The target is a four helix bundle protein from an Acidobacteriota bacterium.

Target sequence: MARASFWLSHGSMGIKRLDDLVAFKEAVAFKVEVYALVRRSAGADRDFRYRDQLFDAASSVEANIAEGWRRFAAPDMIRFLRYATGSLEEARVRLLDGVDRGYFTREACDGALVHAARCGAATTNLIKSLERFRK

Starting minibinder sequence: DERLRRAIRRFLRETEDDSVLARRIRRAFDRNSPTSELREIVAAYFNAVEPSTPSARALAEAVR

Co-folded model of the target and the binder:
Amino acid sequence: MARASFWLSHGSMGIKRLDDLVAFKEAVAFKVEVYALVRRSAGADRDFRYRDQLFDAASSVEANIAEGWRRFAAPDMIRFLRYATGSLEEARVRLLDGVDRGYFTREACDGALVHAARCGAATTNLIKSLERFRK
Amino acid sequence: DERLRRAIRRFLRETEDDSVLARRIRRAFDRNSPTSELREIVAAYFNAVEPSTPSARALAEAVR
Repeated sequence: MARASFWLSHGSMGIKRLDDLVAFKEAVAFKVEVYALVRRSAGADRDFRYRDQLFDAASSVEANIAEGWRRFAAPDMIRFLRYATGSLEEARVRLLDGVDRGYFTREACDGALVHAARCGAATTNLIKSLERFRK
Repeated sequence: DERLRRAIRRFLRETEDDSVLARRIRRAFDRNSPTSELREIVAAYFNAVEPSTPSARALAEAVR
């Protein structure tokens, strides 16, 4: 808690610039919604393998976007954005698998899925923009 | 349009964004790219990055 607050205070200039990136904002919102869904489901929260795999996928979305943002060259940034797309698809599939397992209703997932869709669209558009102006 | 180029210059001086996206604006500006190209590159930037400073907001508005 205190260490996280310390880092935000001292490194916030770079984090603030990243926080303005639409794809990153949506990835964080998606992750937060996934955490909240699992916390509200005793079944999901007790299924450690399911929970850990879903959390790893959801957190990897924002991590890959953040890594790409700090890259110096467009090809490197594109590579990490593609990794983020892959993590997002995995997390979305695992979330919906939670509905199949009876951990969530499909309706309970709607908030997270909206952020996933927004994140996917923003990430895809960013990749296209980077490819267009690559030269 | 000199107004657009002044807005870009102000944004580039004040921005803390040194990403690939921001560097593309700087490169196009430094090369005296046509105004239509500058508008396109800046518009693409603000589709991805929300303006959070006065100069960024002014530039985003100028390309809308």

Every structure and effect described here is a prediction, and none rests on a binding measurement.

## Step 1: position 21

What does L21->S, in the binder's second helix, do to the starting design, our first template? The variant is a much poorer predicted binder. Binder L21 rests against target L126 and L130, and with serine the complex cannot be placed reliably. A small polar side chain probably leaves these leucines without a hydrophobic partner.

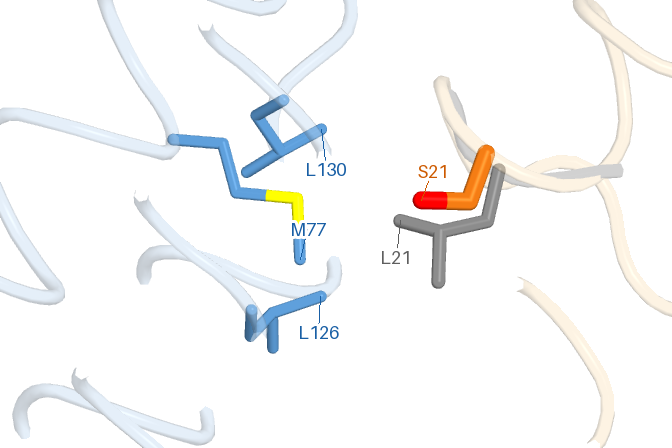
Binder L21->S overlaid on the template's pose near target M77, L126 and L130, with the old side chain gray, the new one orange and target residues blue. The close-ups each come from a single predicted structure, whose polar contacts are dashed; only those that persist from model to model count as bonds in the text.

## Step 2: position 18

How does D18->K, in a binder loop, fare? It comes out far behind in the prediction. D18 has no consistent contact with the target, yet the variant has no dependable pose. The contacts do not explain this, though a positive charge may be unwelcome near target R17.

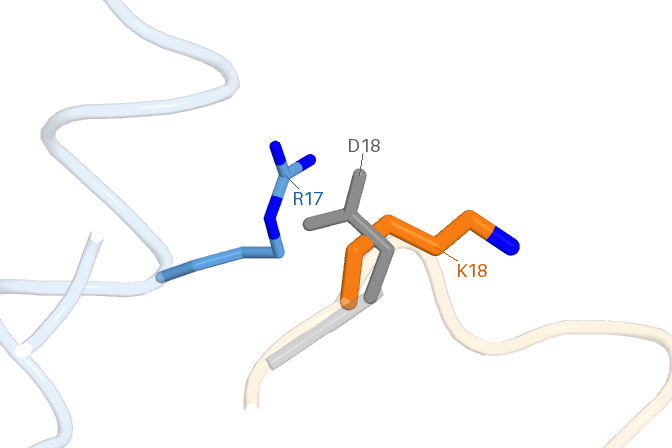
Binder D18->K overlaid on the template's pose beside target R17.

## Step 3: position 17

What follows from D17->S in the same loop? The replacement is predicted to weaken binding greatly. Binder D17 lies against target R17 and W69, while the serine variant's placement is uncertain. Serine may be too short to fill this spot, and it lacks a negative charge to complement the arginine.

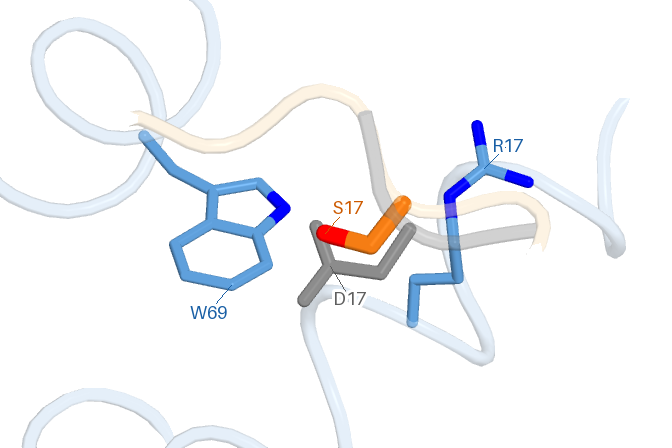
Binder D17->S overlaid on the template's pose beside target R17 and W69.

## Step 4: position 24

How does R24->L, in the binder's second helix, compare with the template? It outperforms it in silico and becomes the new template. The arginine hydrogen-bonds to the backbone of target S129, L130 and F133 and leans on L130, F133 and R134. Leucine keeps only the contact with F133. A compact hydrophobic group plausibly suits that aromatic ring better than a flexible charged one, which is costly to take out of water.

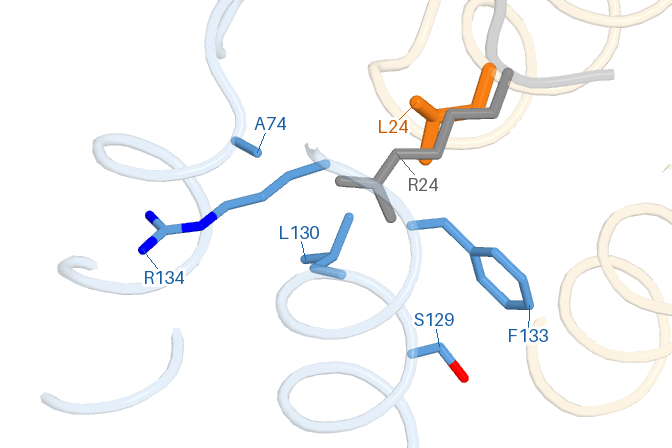
Binder R24->L with target S129, L130, F133 and R134.

## Step 5: positions 21 and 52

What happens when L21->A is combined with the loop replacement S52->D? The pair is predicted to weaken binding sharply. In the template, binder L21 touches target L126 and L130, and binder S52 hydrogen-bonds to target D20. The variant has no reliable pose. Alanine would cover less of the leucines, and aspartate could repel D20, so either might be responsible.

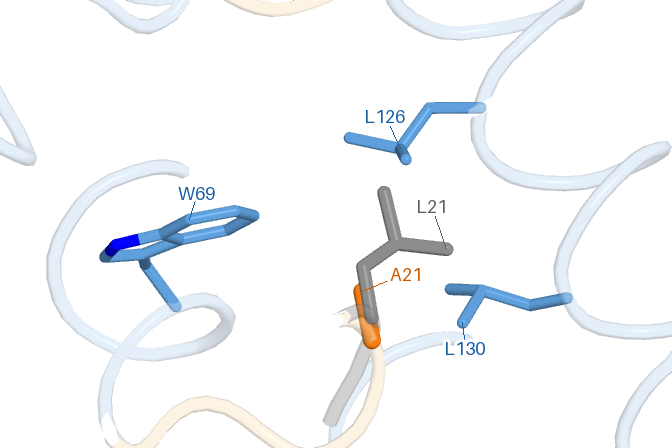
Binder L21->A overlaid on the template's pose near target W69, L126 and L130.

## Step 6: positions 40 and 48

What do E40->V and A48->G, both in the binder's third helix, do together? They underperform by a wide margin in silico. Binder E40 forms a salt bridge with target R132 and touches F133, while the backbone of binder A48 hydrogen-bonds to that of target V22. No trustworthy arrangement emerges for the variant. Valine cannot form the salt bridge and glycine may loosen the helix, but their effects cannot be separated.

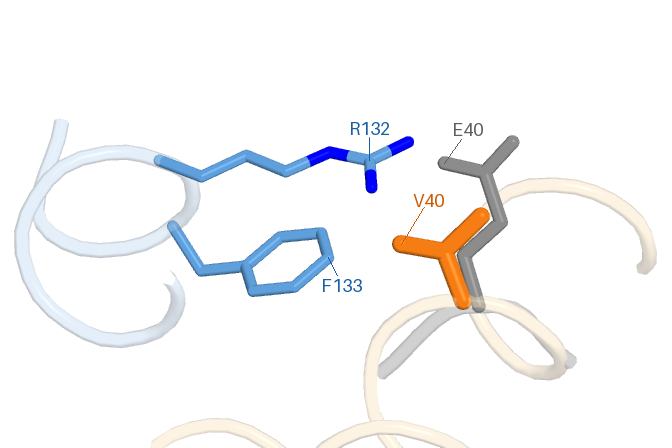
Binder E40->V overlaid on the template's pose beside target R132 and F133.

## Step 7: position 16

What is the effect of shortening a loop side chain with E16->D? Predicted binding is about the same, and the template stays. Binder E16 touches target M13 and G14 and hydrogen-bonds to the G14 backbone. Aspartate instead forms a salt bridge with target R17, in what appears to be an even trade.

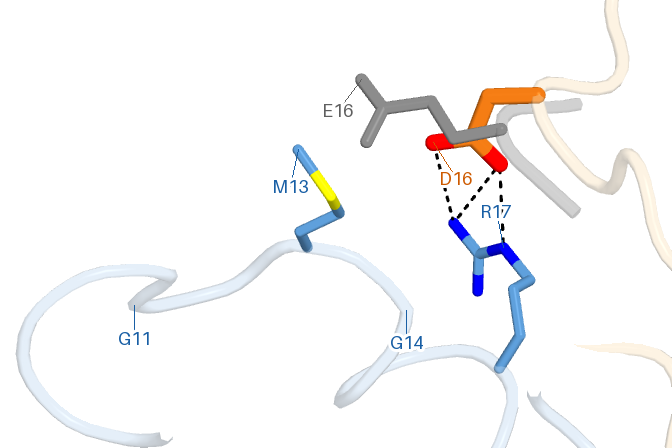
Binder E16->D with target M13, G14 and R17.

## Step 8: position 52

How does the binder respond to S52->T? The variant comes out roughly level in the prediction and is not adopted. Threonine hydrogen-bonds to target D20 just as serine does. The shared hydroxyl is probably what counts, with the extra methyl adding little.

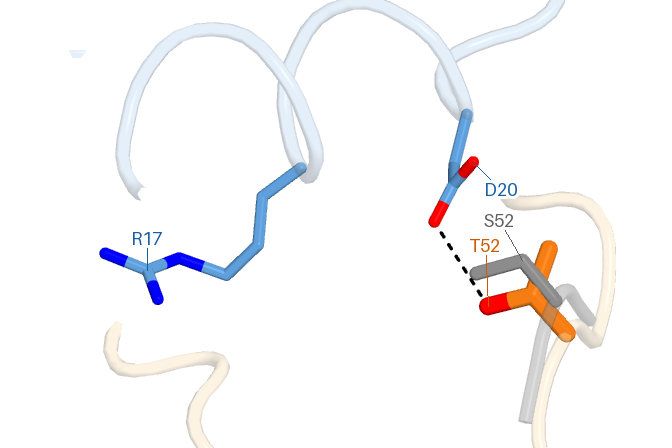
Binder S52->T with target R17 and D20.

## Step 9: position 45

Where does Y45->L, in the third helix, leave the design? It becomes a far poorer predicted binder. Binder Y45 makes no lasting target contact, yet with leucine the pose is in doubt. The contacts offer no explanation, although the ring might support the binder's own fold.

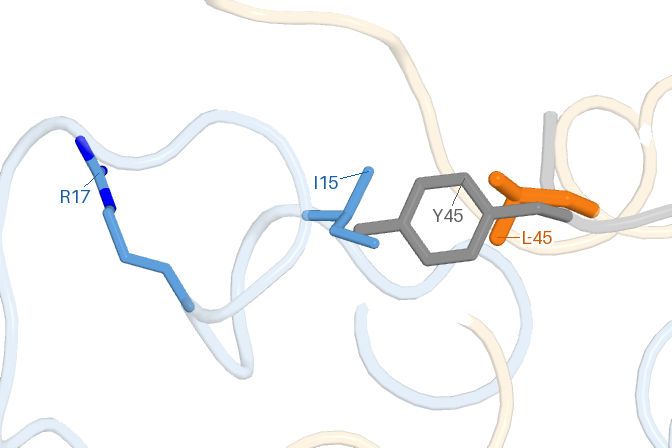
Binder Y45->L near target I15 and R17.

## Step 10: positions 24 and 41

What comes of pairing L24->D with I41->L in the third helix? The design falls far behind in the prediction. Both template residues press on target F133, and the variant finds no convincing pose. A carboxylate against a phenyl ring is the likelier problem, though this step alone cannot assign the blame.

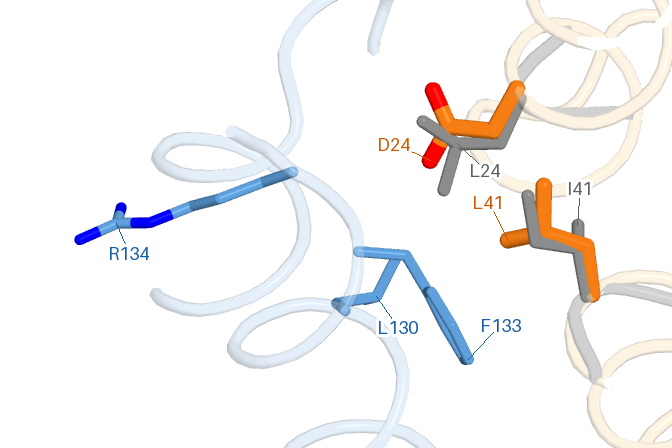
Binder L24->D and I41->L overlaid on the template's pose near target L130, F133 and R134.

## Step 11: position 49

What does V49->A do in the loop after the third helix? A large weakening of binding is predicted. Binder V49 sits against target D20 and W69, and the alanine variant cannot be positioned with confidence. Losing two methyl groups probably leaves a gap beside the tryptophan.

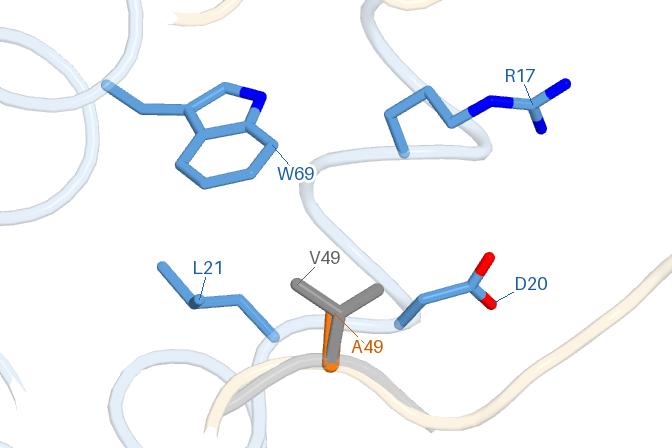
Binder V49->A with target R17, D20, L21 and W69.

## Step 12: positions 47 and 48

How do N47->S and A48->K, at the end of the third helix, fare together? In silico, the pair underperforms heavily. Binder N47 only grazes target V22, whereas A48 makes a backbone hydrogen bond to it. The variant's pose is unresolved. Lysine may be too bulky where the backbones come so close, but neither replacement is tested alone.

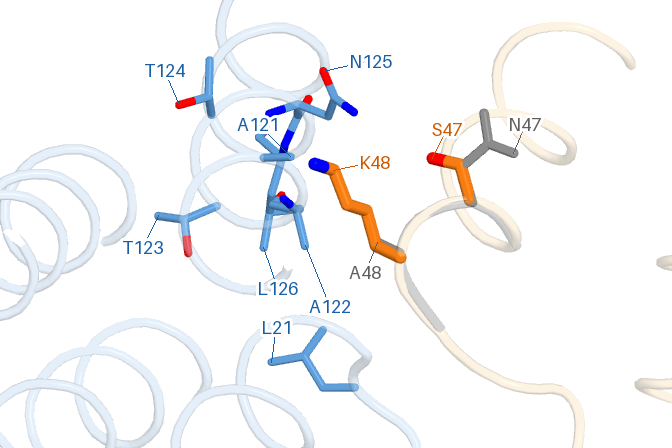
Binder N47->S and A48->K overlaid on the template's pose near target L21, N125 and L126.

## Step 13: positions 16 and 45

What results from E16->Q together with Y45->R? This is a much poorer predicted binder than the template. The template's E16 contacts target M13 and G14, its Y45 has no regular partner, and the variant lacks a dependable pose. The pair removes a negative charge and adds a positive one, perhaps unfavorably near target R17. As step 9 suggests, losing the tyrosine could also suffice.

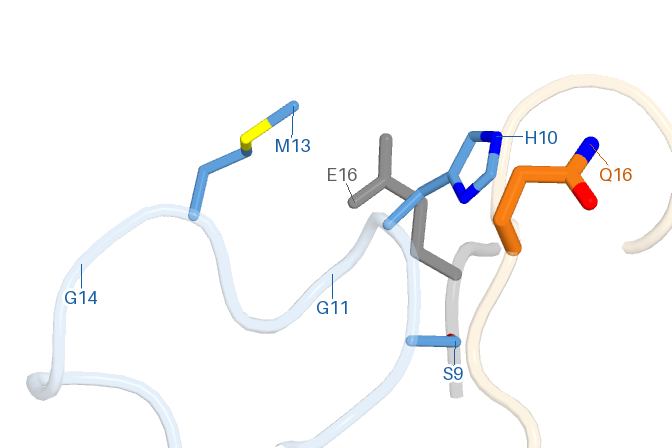
Binder E16->Q with target H10, M13 and G14.

## Step 14: position 41

What does I41->L do by itself? Predicted binding is essentially unchanged, so the template keeps isoleucine. Either side chain rests on target F133. Elsewhere, binder E16 gains a backbone hydrogen bond and binder D18 a salt bridge, both with target R17, to no net advantage. This points to L24->D as the main cause of the loss in step 10.

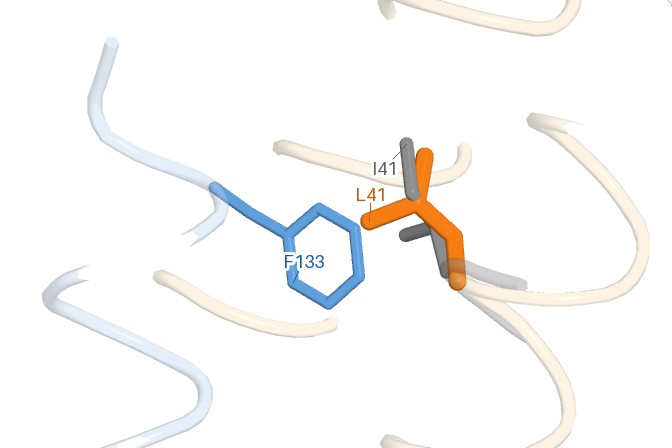
Binder I41->L beside target F133.

## Step 15: position 49

How does V49->Q compare with the template? It comes out far behind in the prediction. Binder V49 fits against target D20 and W69, but glutamine yields no credible placement. Since both a smaller residue and a longer polar one do badly, this site seems to need valine's compact, branched hydrophobic shape.

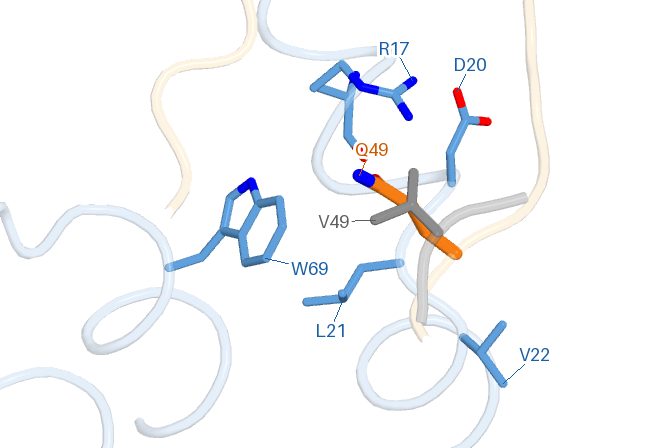
Binder V49->Q overlaid on the template's pose near target D20, V22 and W69.

## Step 16: position 21

What is the effect of L21->F? It is predicted to strengthen binding, and the variant becomes the template. Phenylalanine keeps leucine's contacts with target L126 and L130 and also reaches S129. The ring likely covers more of this largely hydrophobic helix face, which fits the losses in the serine and alanine variants.

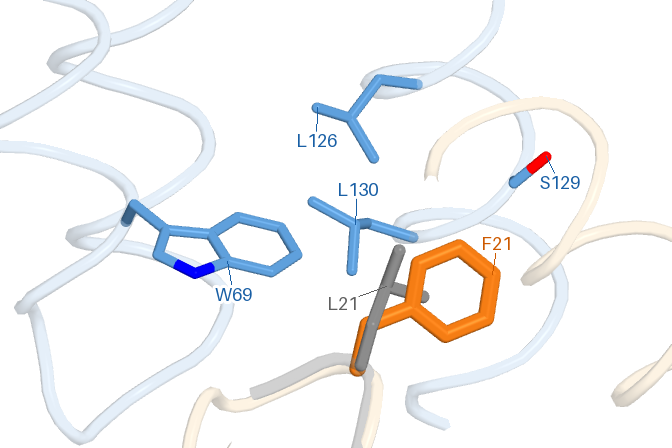
Binder L21->F with target W69, L126, S129 and L130.

## Step 17: position 20

What happens with V20->E in the second helix? The variant underperforms severely in silico. Glutamate touches the same target residues as valine, namely F72, A73, A74 and M77, and binder F21 even gains a contact with target W69. The likely cost is a charge held in a nonpolar patch without a partner. Keeping the same neighbors does not guarantee suitable chemistry.

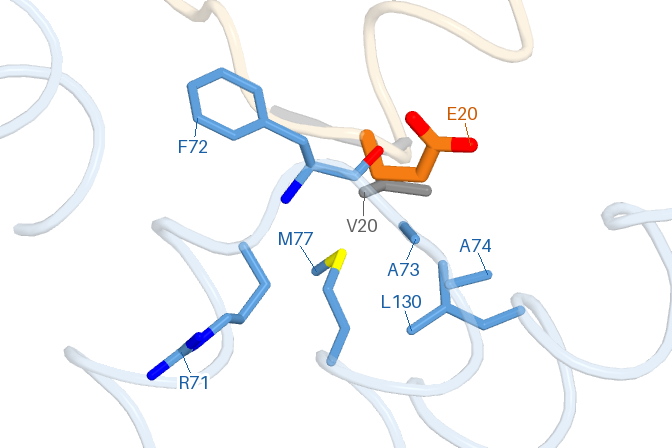
Binder V20->E with target F72, A73, A74 and M77.

## Step 18: positions 16 and 53

How do the loop replacements E16->D and T53->S fare together? They give a better predicted binder, and both are kept. In the current template, binder E16 makes a backbone hydrogen bond with target R17. Aspartate instead forms a salt bridge with R17 and touches target K16. Position 53 has no steady contact before or after, but binder S52 gains a hydrogen bond to target R17. E16->D alone made little difference on an earlier template, and T53->S is never isolated, so neither can take the credit alone.

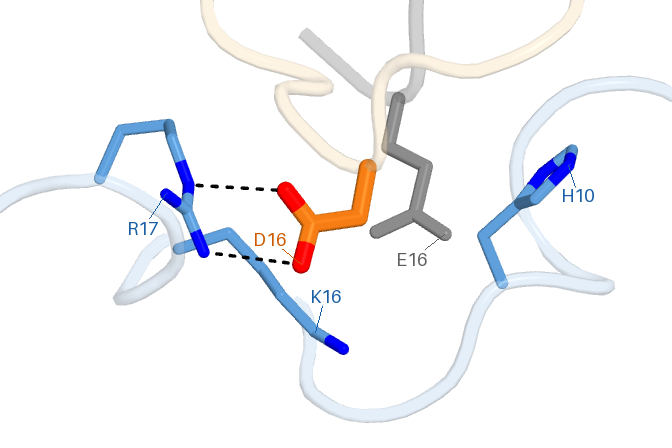
Binder E16->D with target H10, K16 and R17.

## What the target wants

The best design carries E16->D, L21->F, R24->L and T53->S. It is a far better predicted binder than the starting design, with a confidently modelled interface.

Final sequence: DERLRRAIRRFLRETDDDSVFARLIRRAFDRNSPTSELREIVAAYFNAVEPSSPSARALAEAVR

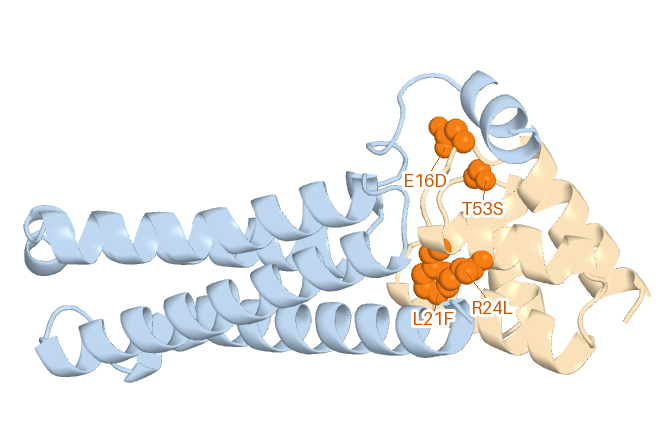
The final complex, with the target pale blue, the binder pale orange and side chains that differ from the start as orange spheres.

The predictions favor a hydrophobic core. It has binder V20 against target F72, A73, A74 and M77, an aromatic ring at binder 21 against target L126, S129 and L130, and binder V49 against target W69. Target F133 takes aliphatic partners: leucine at binder 24, and isoleucine or leucine at 41.

Around that core, the predictions favor acids at binder 16 and 17 near target R17, and a hydroxyl at binder 52 for target D20. The best design also retains salt bridges from binder E40 to target R132 and binder E50 to target K25, along with backbone hydrogen bonds from binder A48 and E50 to target V22 and D20. These are not tested individually.

The predictions argue against charge at binder 20 or 24, small residues at 21, alanine or glutamine at 49, and lysine at 18. They also favor keeping binder A48, though it is only replaced in pairs, and binder Y45, despite its lack of a steady target contact.